Designing a minibinder against a bacterial nucleotidyl transferase domain

How can a small protein cover an oily patch that is ringed with charge? That is the problem posed by this site on a bacterial polymerase nucleotidyl transferase domain-containing protein, where a helix displays phenylalanine and leucine among acidic side chains, next to loops of mixed character. Burying nonpolar surface is generally favorable, but taking water from a charged group without giving it a partner is costly.

Target sequence: MNKAIIDEAAAVLKSVLTDEFGDGIELTMFGSAVRGTYDRESDIDILVLLPFEPTTNIEETIFGIAFDIELKYNIVFGLIVYSGRFWNSELAATMPLHRNIEREGARI

Starting binder, 79 residues: MSVEERVRKFLKRYAKFRSESNAKKLLEEAKKDSELLKTGSLKFENKTVKYAEFENGKILARLSSKGRRLYYLIEPDDQ

Modelled complex:
């Protein structure tokens, strides 16, 4: 259940999303899992950056893949999906979330 | 009643009262002493719902929308 399970589940998520959307996607773990403050009720927070603008269908596919992994590994992802273009924008840089991920995030 | 009909009925009645804060507890409760039977998806009020049916008769449903994910545990007697 611990860190080894978290790391394996995140790797599976990265692998499946890469197969679906190509090598241009980026996943970054953040939040309590990276800080070492994870408990059994914590989400595994992951930023998903796409090399294109997310559509509803793309988001649904991503969340569906995540749900299947959640069931298998007995974890819950907290996914946040943005385009790389938005994430690199001046507006995004003002977000507390952006500062936190840039400071403490761990690329998967 | 089909799993999908149970999910729609539950969400129609209860979707406005739940939050995502308990997702891990709901997942653990759904899986307790029970095996996954099947998963599926459906549309509810323009949102995608993923669901998992378990041998103990419980259904774990996730309602996804931009900015929020809401999990619901549907008991066998909520039919």

Every structure and outcome here is computed, with the effect of a change inferred from a modelled complex and never measured. Each mutant is made from the incumbent, the best design so far, and compared with it.

Q: What does K31N/A52I/Y71F do, in the binder's second helix and two of its strands?

A: It brings a large predicted loss. Originally K31 hydrogen-bonds to the backbone of target L71, A52 lies against target F67 and L71, and Y71 hydrogen-bonds to target E70. Phenylalanine lacks the hydroxyl for that last bond, but the mutant cannot be placed reliably, and no single change can be blamed.

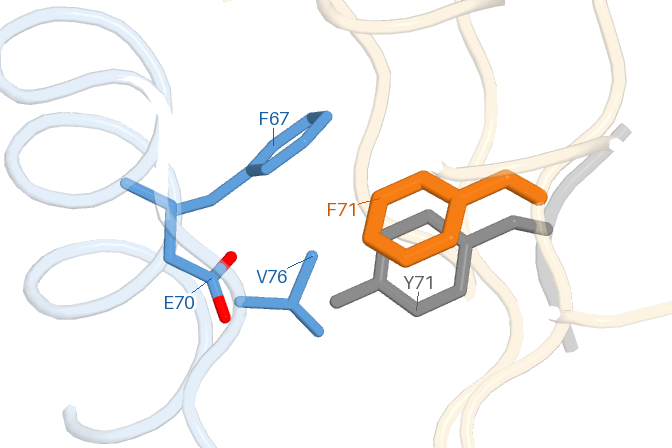
Y71F beside target F67, E70 and V76, with the old side chain gray, the new one orange and target residues blue. Each close-up shows one of several predicted models, with close polar atoms joined by dashes; the text goes by what most predictions agree on, which may be fewer bonds.

Q: What about L27A alone, in the second helix?

A: Predicted binding is far weaker. L27 rests against target L71 and N74, and with alanine no convincing complex forms. A methyl group probably cannot reach far enough to fill this space.

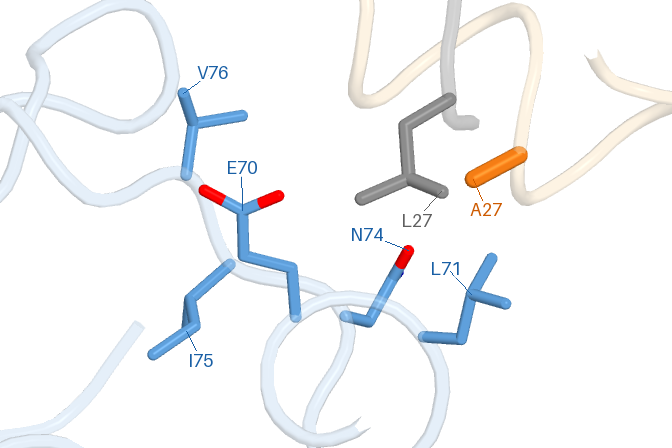
L27A near target E70, L71, N74, I75 and V76.

Q: How does T39I/K43E/F54L, in the first two strands, fare?

A: It is expected to hurt badly. T39 and F54 only graze the target, while K43 forms a salt bridge with target E60. Reversing that charge could cause repulsion, though the mutant's placement is too uncertain to confirm it.

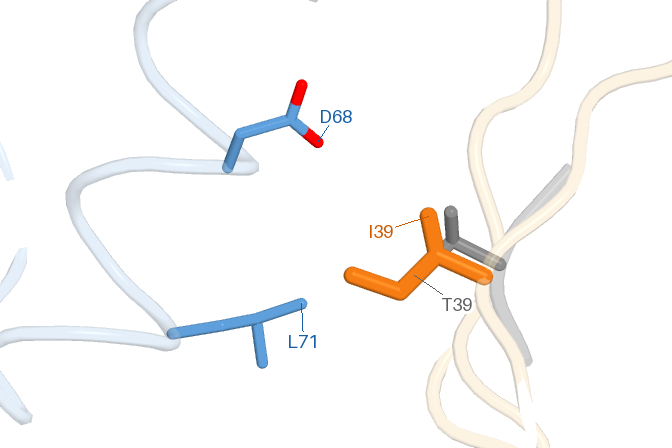
T39I beside target D68 and L71.

Q: And K50N/A52I/S64T, in the middle strands?

A: This is another large predicted loss, with no dependable complex. K50 had stretched across target G64 and F67 to pair with target D68, a job for which asparagine lacks both length and charge. Isoleucine at binder position 52 may also crowd target F67 and L71.

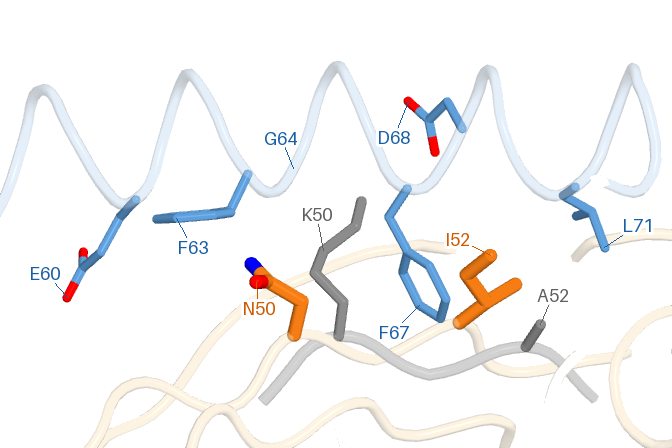
K50N and A52I with target G64, F67, D68 and L71.

Q: What follows from R62M, in the third strand?

A: It is predicted to improve binding greatly, and becomes the incumbent. Arginine lay against target F63 and F67 and hydrogen-bonded to the F63 backbone. Methionine gives up the bond but keeps both rings covered, probably sparing the cost of burying a charge there. Elsewhere, binder R69 gains a salt bridge to target E70, while binder K43 loses its bridge to target E60.

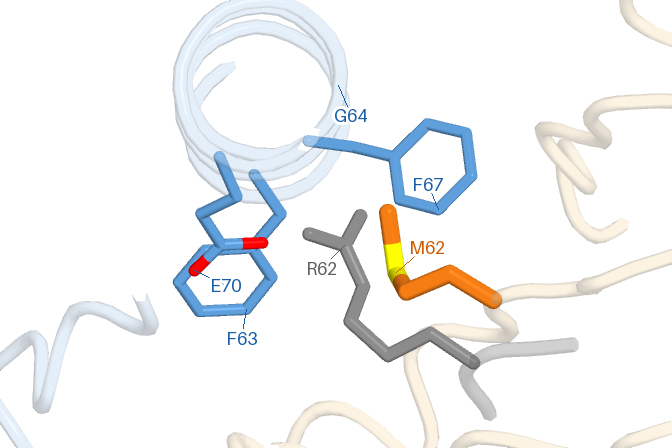
R62M beside target F63, G64, F67 and E70.

Q: Does the charge reversal K38E, in the first strand, matter?

A: Predicted binding is essentially unchanged, so the incumbent stays. Neither lysine nor glutamate makes a lasting contact with the target from here, which likely explains the indifference.

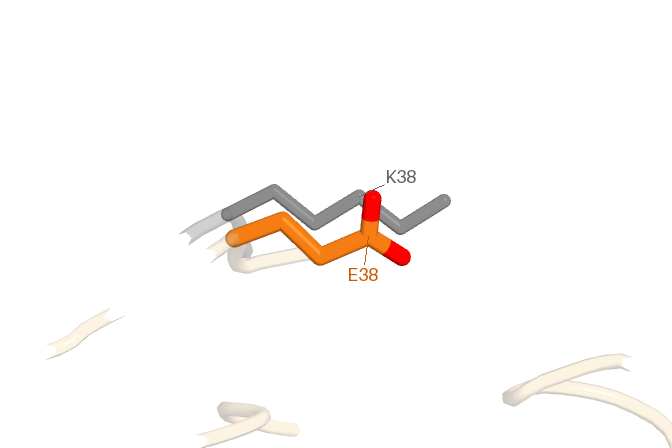
K38E, with no target residue close enough to be drawn.

Q: What is the effect of F54Y/L60I/R69K, spread over three strands?

A: The prediction is a draw, and the changes are dropped. Each replacement does much the same job as before: Y54 brushes target L71, I60 meets target F67, and K69 keeps the salt bridge to target E70 and the hydrogen bond to the backbone of target F77.

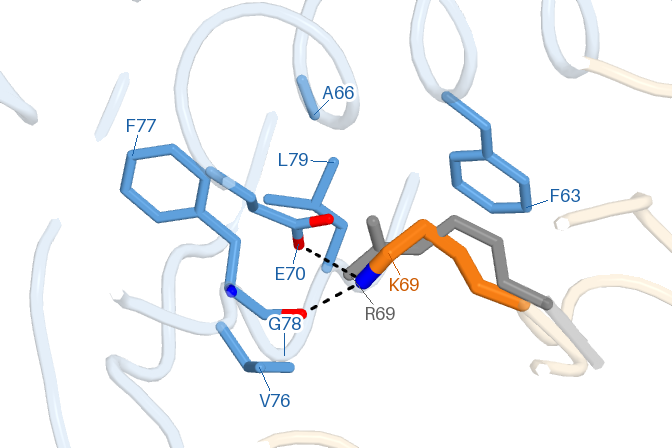
R69K near target F63, E70, F77 and L79.

Q: How does L27W/K31A/K50T, in the second helix and second strand, compare?

A: It is predicted to impair binding severely, leaving no trustworthy arrangement of the two chains. Tryptophan may be too bulky beside target L71 and N74, alanine cannot make K31's hydrogen bond, and threonine cannot form K50's salt bridge to target D68. Any of these could contribute.

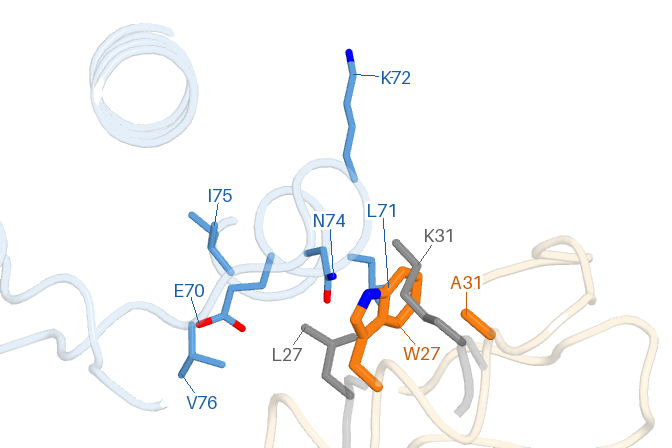
L27W and K31A near target L71, K72 and N74.

Q: What happens with N22S/A23P/R69A, around the start of the second helix and in the fourth strand?

A: A predicted gain makes this the new incumbent. S22 lightly touches target E41, and P23 keeps alanine's contact with target V76; proline often suits a helix's first turn. A69 stays against target F63 but surrenders its bonds to target E70 and F77, while binder Y71 now leans on E70. Those bonds appear dispensable here, though the gain belongs to the three changes together.

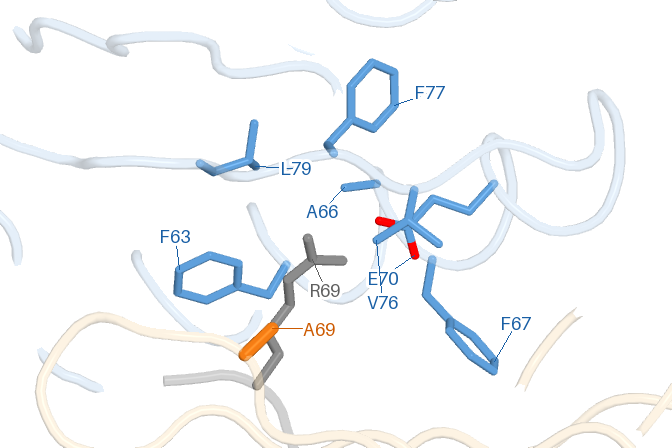
R69A near target F63, E70, F77 and L79.

Q: Where does T48F/K50R/R68Q, in the second and fourth strands, leave the design?

A: Predicted binding stays about level, and nothing is kept. F48 trades threonine's hydrogen bonding with target E60 for packing against target E60 and G64. R50 preserves the salt bridge to target D68, and Q68, like the binder arginine it replaces, hardly reaches target F63.

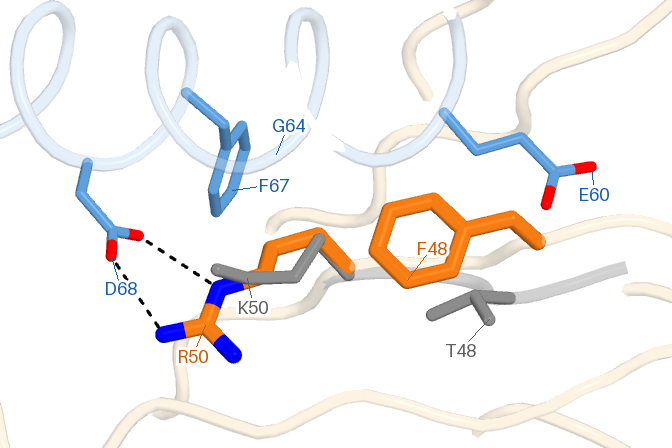
K50R and T48F beside target E60, G64, F67 and D68.

Q: What does K24V/K31R/A69N do, in the second helix and fourth strand?

A: It is expected to hurt. R31 and N69 retain their predecessors' contacts, whereas V24 loses lysine's hydrogen bond to the backbone of target R40 and its contact with target I75. The shorter reach at binder position 24 is the likeliest cause, although it is not tested alone.

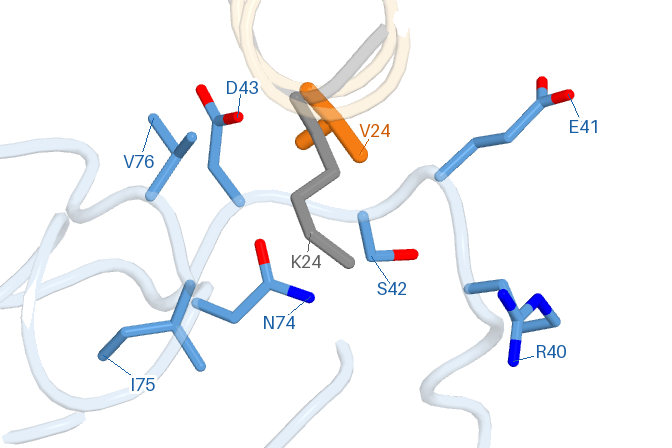
K24V among target R40, E41, I75 and V76.

Q: And K24R/K43Q/A52E, in the second helix and first two strands?

A: Predicted binding is much weaker. R24 keeps the bond to target R40 but loses contact with target E41 and I75, and Q43 gives up a faint touch on target E60. E52 puts a carboxylate against target F67 and L71, close to the negative target D68. Both burial and repulsion could penalize that acid.

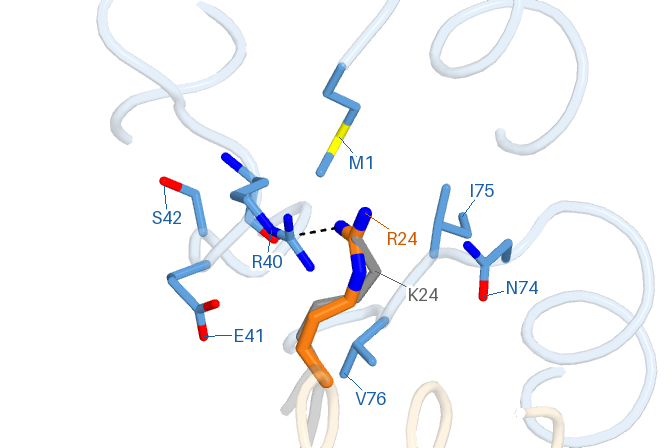
K24R among target R40, E41, I75 and V76.

Q: How does T48F/L60F/S64V, in the middle strands, turn out?

A: It is predicted to improve binding and takes over as incumbent. F48 lies against target E60 and G64, F60 reaches target L71 as well as F67, and V64 offers target F63 a nonpolar neighbor in place of serine. Fuller coverage of the oily patch is a plausible reason. T48F also appeared in a mutant with no net effect, so it cannot simply take the credit.

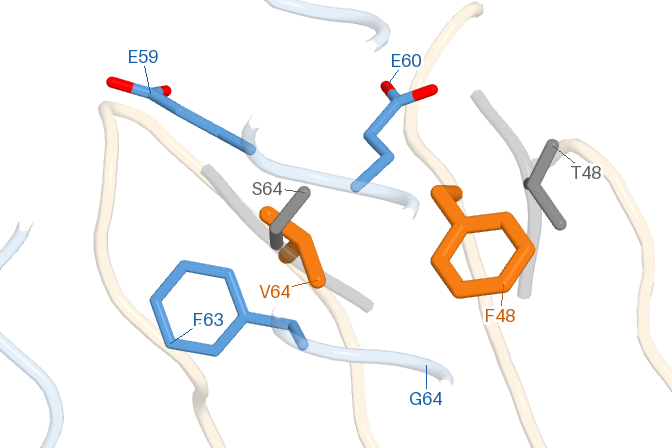
T48F and S64V beside target E59, E60, F63 and G64.

Q: What comes of K43R/F54Y/D77S, in the first two strands and the binder's tail?

A: Neither gain nor loss is predicted, and the incumbent stands. R43 pairs with target E60, as K43 again does in the incumbent. Y54 remains at the fringe of target L71, and binder position 77 has no stable contact either way. Binder K31 loses its hydrogen bond without evident net cost.

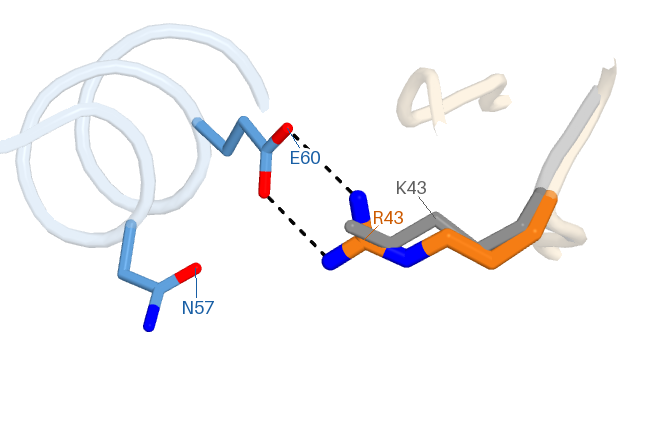
K43R beside target N57 and E60.

Q: What about P23F/M62W/V64W, in the second helix and third strand?

A: The predicted loss is large. F23 still meets target V76 and W64 still meets target F63, but W62 leaves F63 and hydrogen-bonds to target E70. Binder K24 and K50 lose their bonds to the backbones of target N74 and G64, respectively, suggesting that the added bulk disturbs the wider fit.

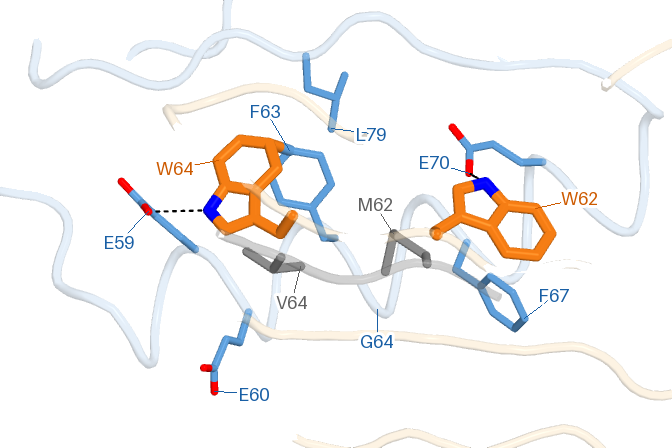
M62W and V64W near target F63, G64, F67 and E70.

Q: Does E28R/F48L/F60Y, in the second helix and middle strands, shift the balance?

A: Predicted binding is about the same, so these changes are left behind. R28 replaces a salt bridge to target R40 with one to target E41, while sitting near R40's like charge. L48 still contacts target E60, and Y60 covers target F67 and L71 as phenylalanine did. Benefits and costs may cancel.

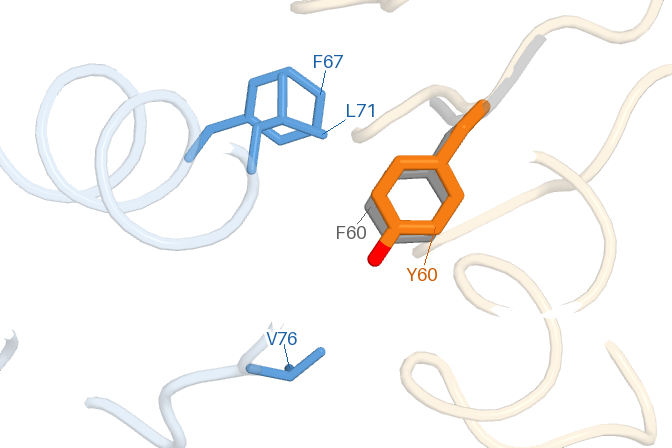
F60Y beside target F67, L71 and V76.

Q: What does L27Q/E28Y/Y51F bring to the second helix and second strand?

A: It makes no clear predicted difference and is not retained. Q27 stays against target N74 and adds hydrogen bonds to the backbones of target E70 and I75. Y28 forfeits the salt bridge to target R40, and F51 only skims target F67, as tyrosine did. Unlike alanine, glutamine seems long enough to stand in for leucine.

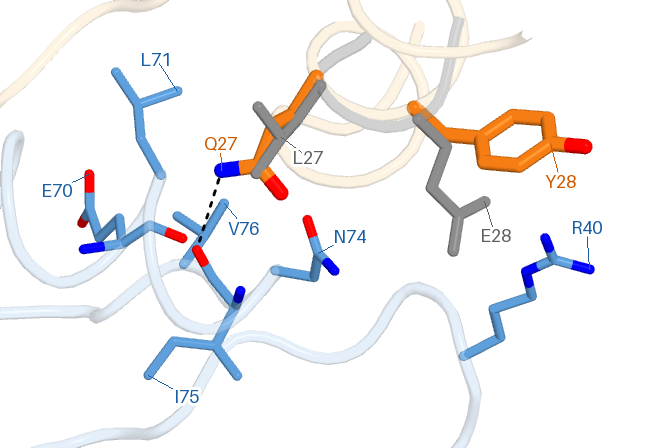
L27Q and E28Y near target R40, E70, N74 and I75.

Q: How does T39L/K50M/R68Y, across three strands, fare?

A: It is predicted to impair binding. L39 gains contact with target F67, and binder Y68 stays peripheral. M50 still lies across target G64 and F67, but loses the hydrogen bond to G64's backbone and the salt bridge to target D68. The missing charged tip is a reasonable suspect.

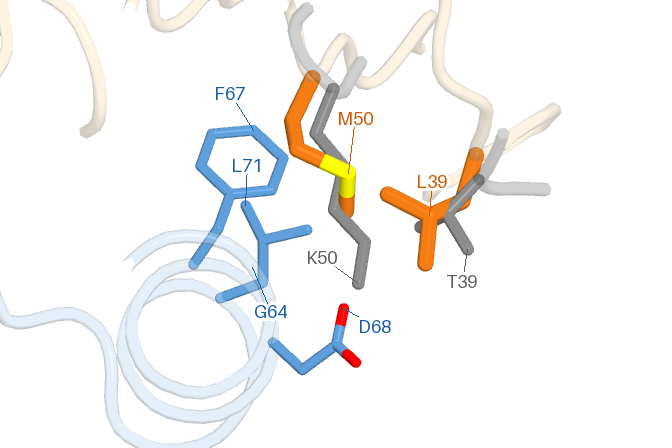
K50M and T39L beside target G64, F67, D68 and L71.

The best design overall carries N22S/A23P/T48F/L60F/R62M/S64V/R69A. Its interface is modelled with confidence, and its predicted binding is far stronger than that of the start.

Final sequence: MSVEERVRKFLKRYAKFRSESSPKKLLEEAKKDSELLKTGSLKFENKFVKYAEFENGKIFAMLVSKGRALYYLIEPDDQ

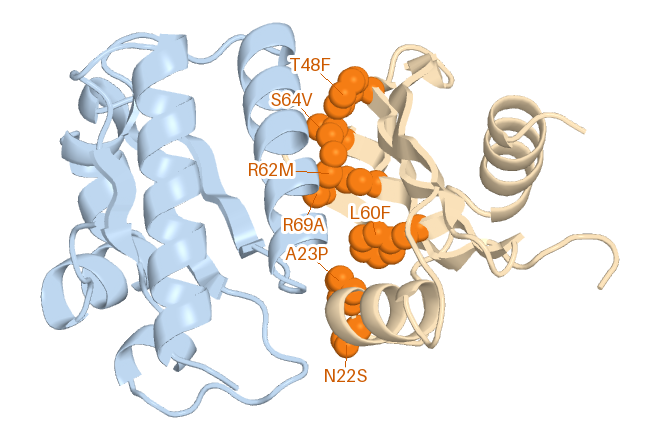
The whole final complex, with the target pale blue, the binder pale orange and the side chains that differ from the start as orange spheres.

The predictions favor a nonpolar sheet face over target F63, F67 and L71. Methionine at binder position 62 has the clearest support, because its gain comes from a lone change. Binder F48, F60 and V64 are favored as a group, as are S22, P23 and A69. Alanine looks safest at binder position 52, since every mutant with isoleucine or glutamate there loses, though always alongside other changes.

Around that center, the predictions favor side chains with reach and suitable polar tips: K24 for the backbone of target R40 and N74, lysine or arginine at position 50 for target D68, and a medium-sized residue such as leucine or glutamine at position 27 for target N74. The best design also keeps Y71 bonded to target E70 and K43 paired with target E60. The predictions argue against trimming binder position 27 to alanine and, less directly, against removing the charge at position 50, placing acids near target E60 or D68, and loading positions 23, 62 and 64 with large aromatic rings all at once.